# Side-chain choices in a minibinder for a Perkinsus olseni SET domain-containing protein

The target is a SET domain-containing protein from Perkinsus olseni.

Target sequence, possibly a single domain: MDDLTWPREGLYAAASGLPQCGLGLFTAVRRRSGEEICSYHGRVLHGNPPKDADRTYLMRLAASVYVDAAEDLSAPGRYINDCRNSEYHNVRFDKRPQESRAVVIATREINEGGELFADYGVLYWAGWRLMHPGQRLAKLS

Starting binder sequence: MIKFKNEKEKEAYERIKKILKKSAKKGEEDKKEEEEMSKEVLEELKKRGYKNPDDITKEDFIEMRAIL

The two are predicted to dock like this:
Amino acid sequence: MDDLTWPREGLYAAASGLPQCGLGLFTAVRRRSGEEICSYHGRVLHGNPPKDADRTYLMRLAASVYVDAAEDLSAPGRYINDCRNSEYHNVRFDKRPQESRAVVIATREINEGGELFADYGVLYWAGWRLMHPGQRLAKLS
Amino acid sequence: MIKFKNEKEKEAYERIKKILKKSAKKGEEDKKEEEEMSKEVLEELKKRGYKNPDDITKEDFIEMRAIL
């Protein structure tokens, strides 16, 4: 049942190069800047998410529209890590609230075997920091 | 050097910084990261129309956590 590959999208999950982050998402083929790579989709939420929701895979598509990929393993975008270094960010989430998803788009050329990194935005990490006091955030130097 | 448009912006930044502070014992890199994160949080809250420092709480950041 370990569906760690998406052959049609040319993607696979493997141990991340980001220290202590578990799995990351890798491309099996070269990507050009501007290329649409895959989807970030899942359970759609309108309004405020529950206060006790697990927010690890929660994405804000627009004001009061969210998608939660926590239980949707068919969405390869859920494996994309944020390396917290803009020099290595190589994809972005293009929000499609009318489609209840985001599209992952390459922001630069990515070589075969390269790991995908996106910028999650500061509110993801601010919230993470408050929920994990004393823990250091991983980043690529 | 962080420049503020007005006193309420400075107060919001200081409030955010206080909320995000990990501990009294922190190294130079940790302090720099907290200041950078606080500045970015302020800019995001400005986009959402936050103007009053008293409207910024720790619970707000927990509830706002999401990929943007």

All structures and binding effects here are computed, not measured.

## 1. E40R

Binder E40, in helix 2, rests against target V122. True or false: E40R costs the binder some predicted binding.

Result: False; predicted binding is retained. R40 keeps the V122 contact and forms a salt bridge with target D119, while binder E34 loses its bridge to target R129. Gain and loss may cancel. The starting design remains the template, the best design so far, on which each step builds.

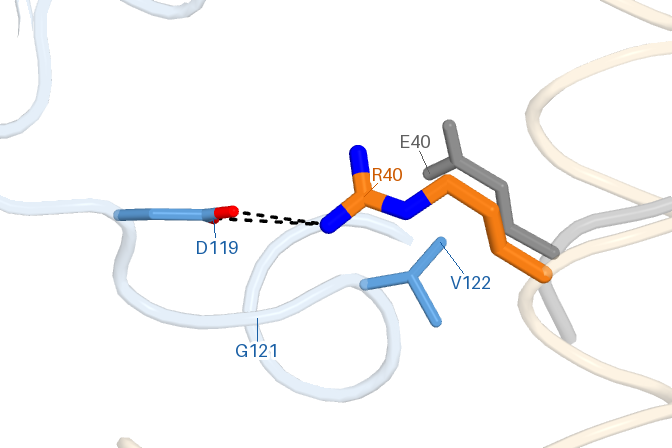
E40R beside target D119, G121 and V122, with the old side chain gray, the new one orange and target residues blue. In every panel, a dashed line is a polar contact in that particular model; some don't hold up in repeat predictions, and the text doesn't count them.

## 2. E29I

Binder E29, in helix 2, forms a salt bridge with target K139. Would you expect E29I to improve or spoil binding?

Result: It spoils predicted binding badly, and the variant cannot be placed reliably on the target. Isoleucine cannot pair with lysine's charge, which may explain the loss. E29 stays.

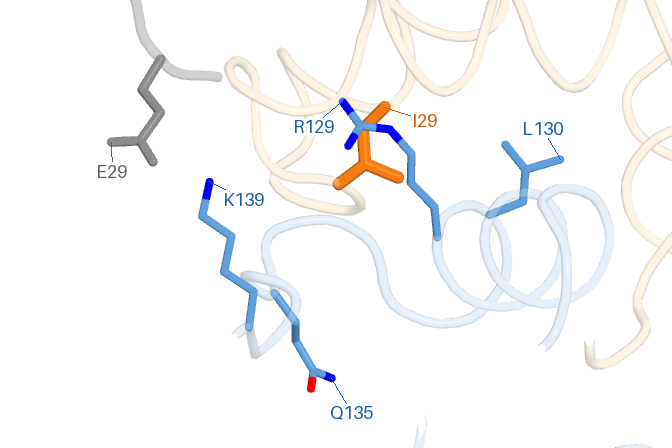
E29I laid onto the earlier design's pose, near target R129, L130, Q135 and K139.

## 3. E33R and A66L

Binder E33, in helix 2, pairs with target R84 and K139, while A66, in the binder's tail, touches target L58, M59 and Y66. Is a variant with E33R and A66L going to bind worse?

Result: Yes, far worse in the prediction, with no dependable bound arrangement. Placing arginine among positive charges plausibly causes repulsion, but neither change is tested alone. Both are dropped.

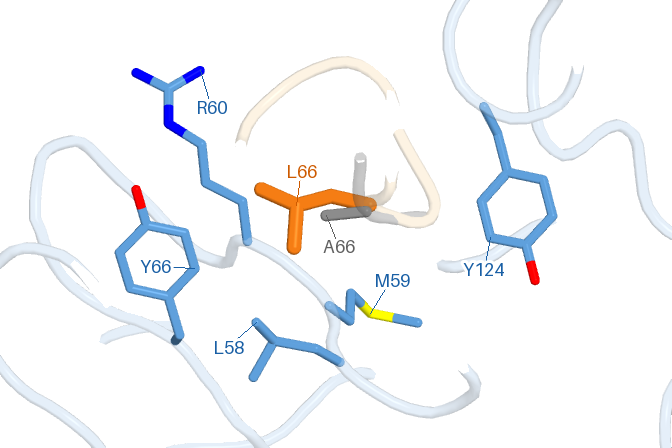
A66L among target L58, M59, R60 and Y66.

## 4. L68N

The binder's terminal L68 lies against target R60, G121 and L123, and its backbone hydrogen-bonds to target K95 and Y120. Plainly, does L68N help or harm?

Result: It helps predicted binding, and N68 enters the template. The backbone bonds to K95 and Y120 persist without leucine's packing, and binder F61 now reaches target L123. A polar side chain may suit this chain end better.

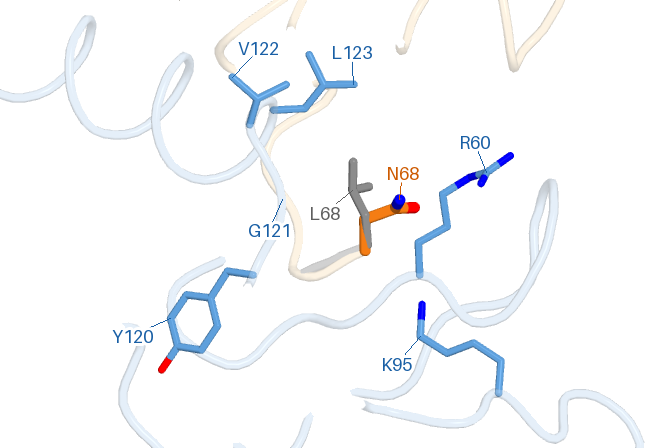
L68N near target R60, K95, Y120 and L123.

## 5. I67L

In the tail, binder I67 nestles among target Y40, M59, F93, Y120 and Y124, with backbone hydrogen bonds to target L58 and R60. Does the I67L variant bind less well than the template?

Result: No, it is predicted to bind about as well. Leucine preserves those contacts and adds target Y57, suggesting that the pocket accepts either hydrophobic shape. I67 stays.

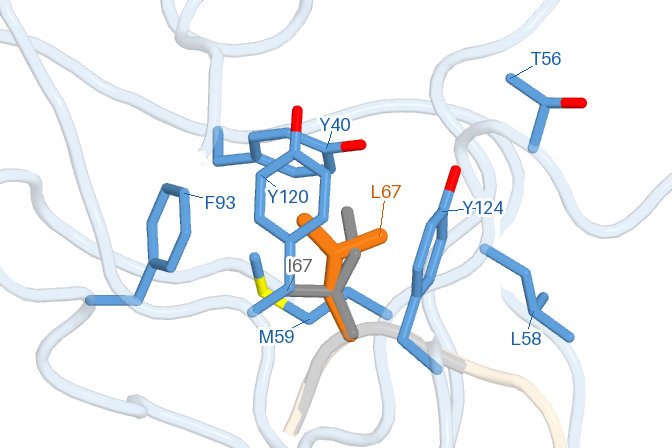
I67L among target Y40, M59, F93, Y120 and Y124.

## 6. A66Y

Binder A66 now touches target L58 and Y66. Does A66Y give better affinity than the template has?

Result: No, predicted affinity is about equal. Tyrosine adds contact with target R60, while binder R48 loses touch with that residue. There seems to be room for a ring but little reward, and A66 stays.

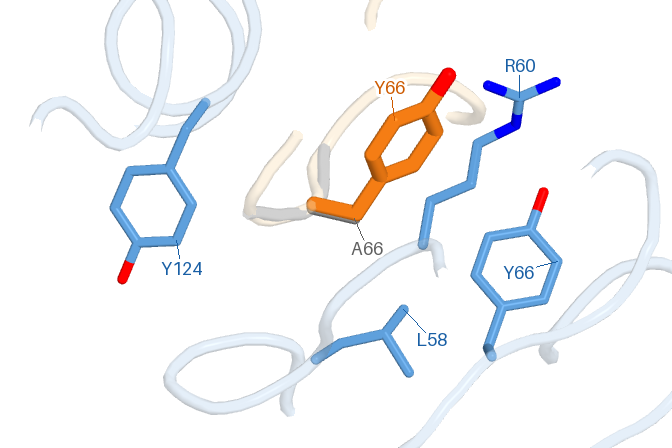
A66Y beside target L58, R60 and Y66.

## 7. N68F

Binder N68 holds target K95 and Y120 through its backbone. True or false: N68F costs some binding.

Result: True, predicted binding falls. The backbone bonds survive, but the ring finds no steady packing, and binder M64 loses contact with target L123. Since leucine also ranks below asparagine, hydrophobic bulk appears unhelpful here. N68 stays.

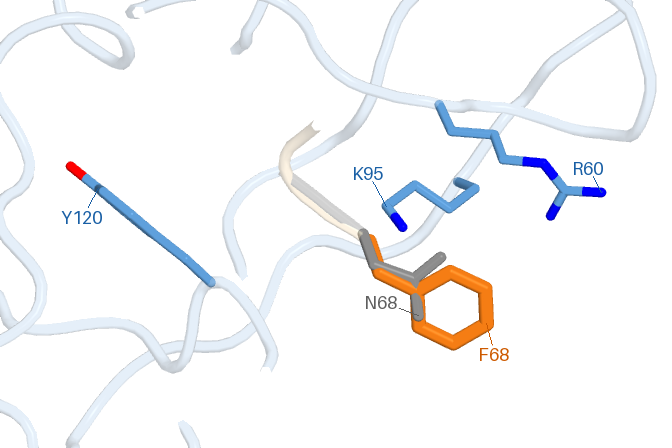
N68F near target R60, K95 and Y120.

## 8. A66M

Consider binder A66 again, against target L58 and Y66. Does the flexible side chain of A66M tend to improve or spoil binding?

Result: It seems to do neither in the prediction. Like tyrosine, methionine extends to target R60, so extra contact there apparently adds little. The template is unchanged.

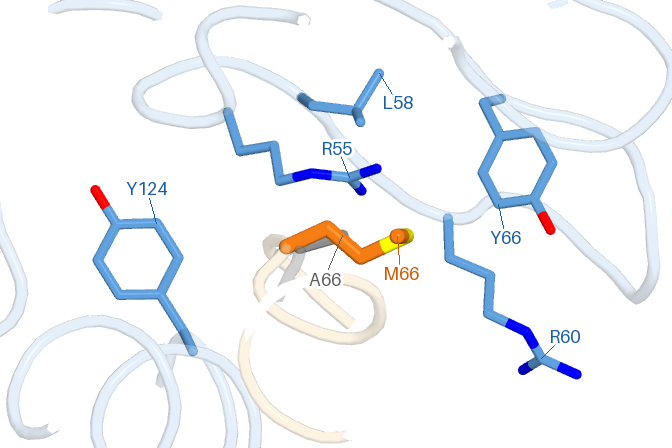
A66M beside target L58, R60 and Y66.

## 9. I62V

Binder I62, in helix 3, leans on target L130 and M131. Is the I62V variant, one carbon smaller, going to bind worse?

Result: Yes, it is predicted to bind far worse, and no trustworthy placement emerges. Lost hydrophobic packing is a tempting explanation, but there are no reliable contacts to support it. I62 stays.

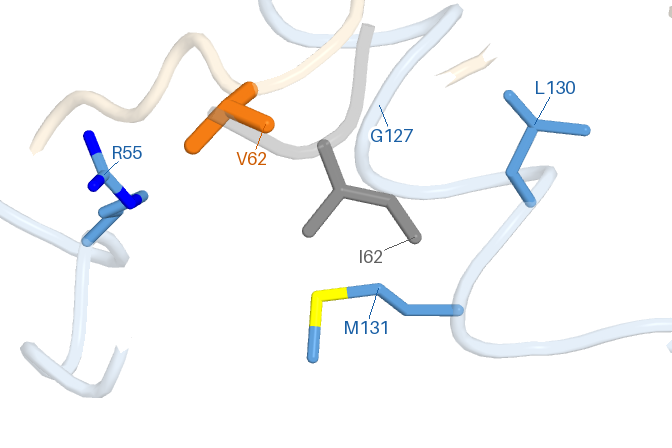
I62V laid onto the earlier design's pose, near target R55, G127, L130 and M131.

## 10. E34A and F61L

Binder E34, in helix 2, forms a salt bridge with target R129, and binder F61, in helix 3, touches target L123 and L130. Do E34A and F61L together help or harm?

Result: They help predicted binding, and both join the template. A34 only grazes R129, which now pairs with binder E33, while L61 keeps the L130 contact. Binder S23 and R65 gain backbone hydrogen bonds to target G134 and R55, respectively. The interface may settle more comfortably, though neither change can be credited alone.

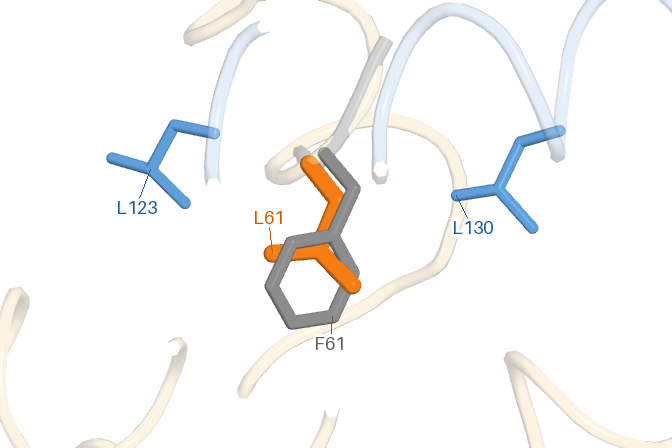
F61L beside target L123 and L130.

## 11. R48K and E63W

Binder R48, in helix 2, lies against the like-charged target R60. Binder E63, in helix 3, touches target K51 and bonds through its backbone to target R55. Does a variant with R48K and E63W bind less well than the template?

Result: Yes, predicted binding is far poorer. K48 remains near R60 and touches target L123, while W63 spreads over target P49, P50, K51 and R55. Binder R65 loses hydrogen bonds to target R55 and Y124, so the pair may unsettle the tail. Neither is kept.

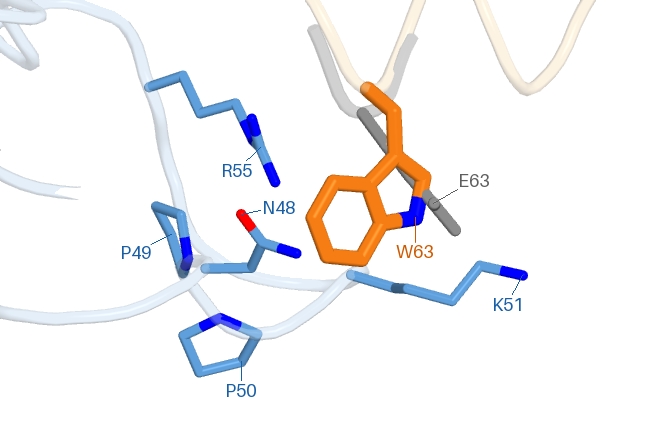
E63W near target P49, P50, K51 and R55.

## 12. I62A

Binder I62 still rests on target L130 and M131. Does I62A give better affinity than the template has?

Result: No, computed affinity is about equal, although alanine hardly reaches target R55 or L130. Lost bulk alone therefore cannot explain valine's result. The template has changed since then, but the contacts leave the difference unexplained. I62 stays.

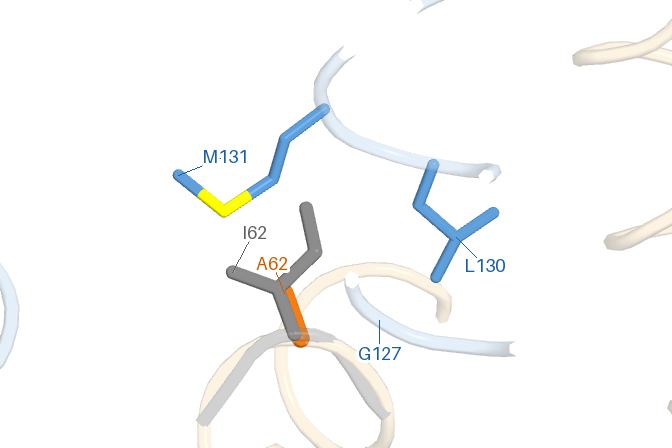
I62A beside target G127, L130 and M131.

## 13. M64F and I67K

Binder M64, in helix 3, touches target L123, and binder I67 fills the target's aromatic pocket. True or false: M64F with I67K costs some binding.

Result: False; modelled binding is retained. F64 still meets L123. K67 loses target F93 but keeps the backbone bonds and hydrogen-bonds to target Y40. Lysine's carbon chain may stand in for isoleucine, though the two changes could also offset each other. Neither is carried forward.

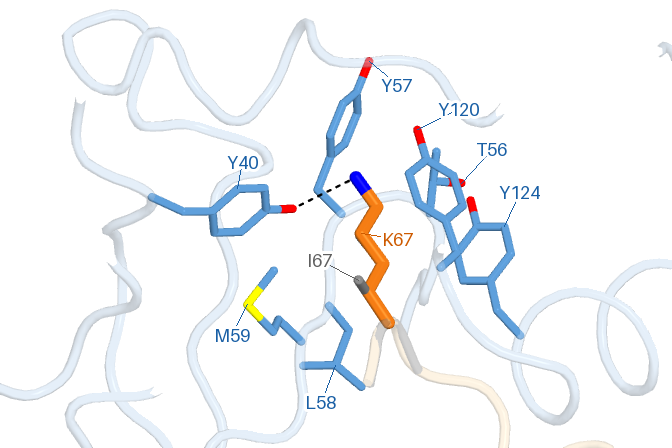
I67K among target Y40, M59, Y120 and Y124.

## 14. S23A

Binder S23, in helix 1, sits against target R129 and L130 and shares a backbone hydrogen bond with target G134. Does S23A help or harm?

Result: It helps predicted binding, and A23 joins the template. The local contacts persist, and binder R65 gains a hydrogen bond to the backbone of target Y124. Alanine may steady the helix and suit the neighboring leucine better than a hydroxyl does.

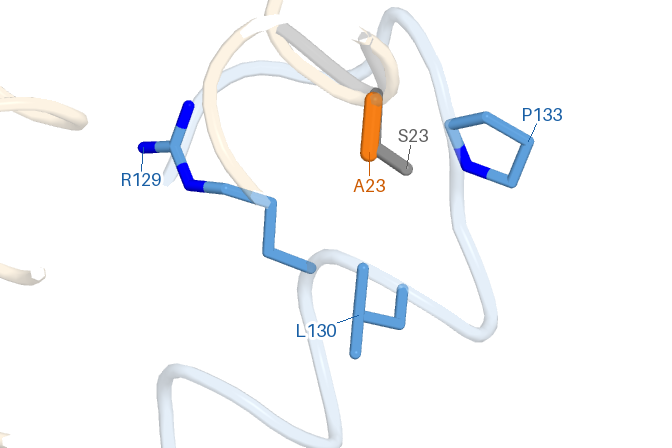
S23A near target R129, L130 and P133.

## 15. D30E and D55K

Binder D30, in helix 2, pairs with target R136, whereas D55, in a binder loop, has no lasting target contact. Is a variant with D30E and D55K going to bind worse?

Result: No, it is predicted to bind better, and both changes are kept. E30 gives up the salt bridge and just brushes target R129, K55 finds no steady partner, and binder A24 now meets R129. These contacts do not clearly explain the gain.

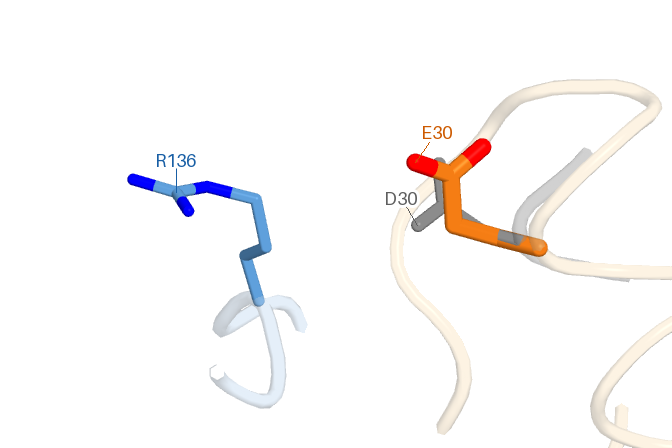
D30E beside target R136.

## 16. L61K and E63P

In helix 3, binder L61 touches target L130, and binder E63 engages target K51 and R55. Would you expect L61K with E63P to improve or spoil binding?

Result: The pair spoils predicted binding severely. K61 scarcely reaches L130, P63 loses K51 and R55, and binder K58 also leaves L130. A charge beside a hydrophobic patch and a proline in a helix are both plausible causes. Neither is kept.

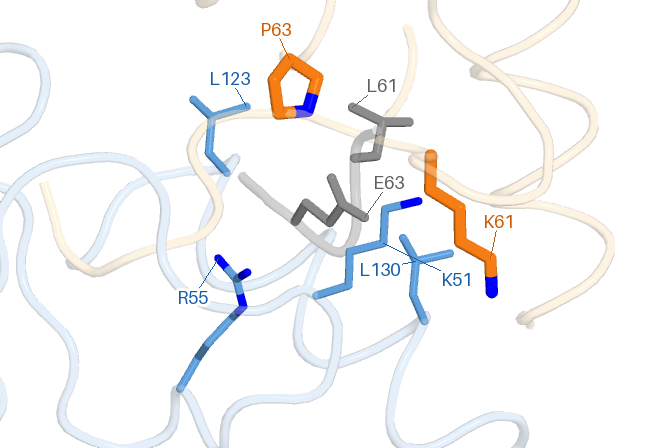
L61K and E63P near target K51, R55, L123 and L130.

## 17. E44V

Binder E44, in helix 2, lies against target L123. Does the E44V variant bind less well than the template?

Result: No, about as well in the prediction. Valine also touches L123, so glutamate's carbon atoms may already supply enough packing. E44 stays.

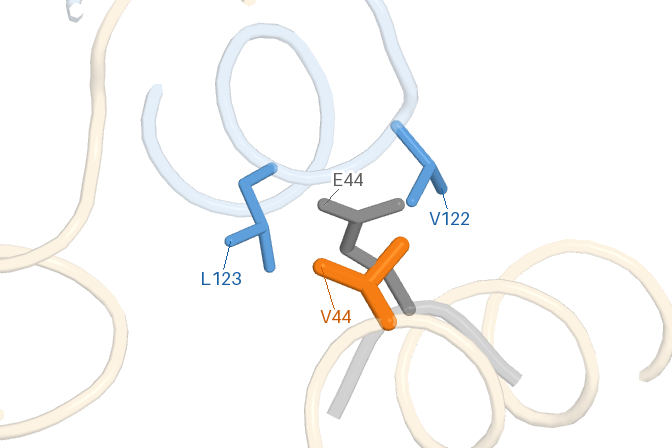
E44V beside target V122 and L123.

## What does this target want from a binder?

The best design in the series carries S23A, D30E, E34A, D55K, F61L and L68N. It is predicted to bind far better than the start, with a confidently modelled interface.

Its sequence: MIKFKNEKEKEAYERIKKILKKAAKKGEEEKKEAEEMSKEVLEELKKRGYKNPDKITKEDLIEMRAIN

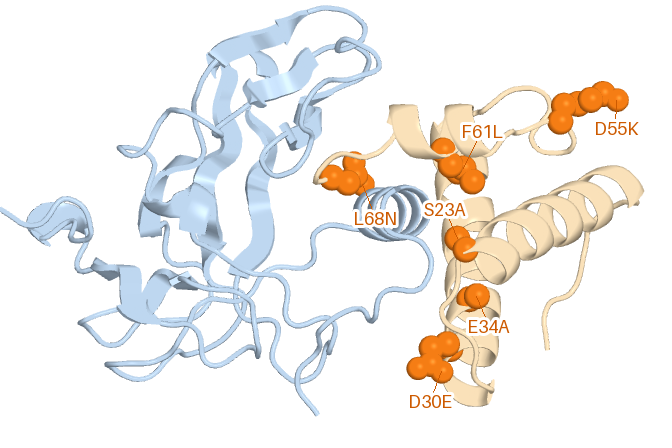
The whole final complex, with the target pale blue, the binder pale orange and side chains that differ from the start as orange spheres.

The predictions favor largely hydrophobic cover for the target helix running from V122 to M131. Binder M37, V41 and M64 cover its V122 and L123 end, while binder I19, L20, A23, L61 and I62 gather around target L130. At binder position 23, alanine is preferred to serine. Acidic binder E33 complements target R84 and R129.

The favored tail lays binder R65 against target R55, Y124 and W128, and holds on through backbone hydrogen bonds. Binder position 67 suits a side chain with enough carbon to line the aromatic pocket, 66 tolerates tyrosine or methionine without gain, and 68 prefers asparagine to leucine or phenylalanine.

The predictions argue against E29I and I62V in the binder, although E29 makes no steady contact in the final design and I62A is tolerated. They also disfavor E33R with A66L, R48K with E63W, and L61K with E63P, each judged only as a pair.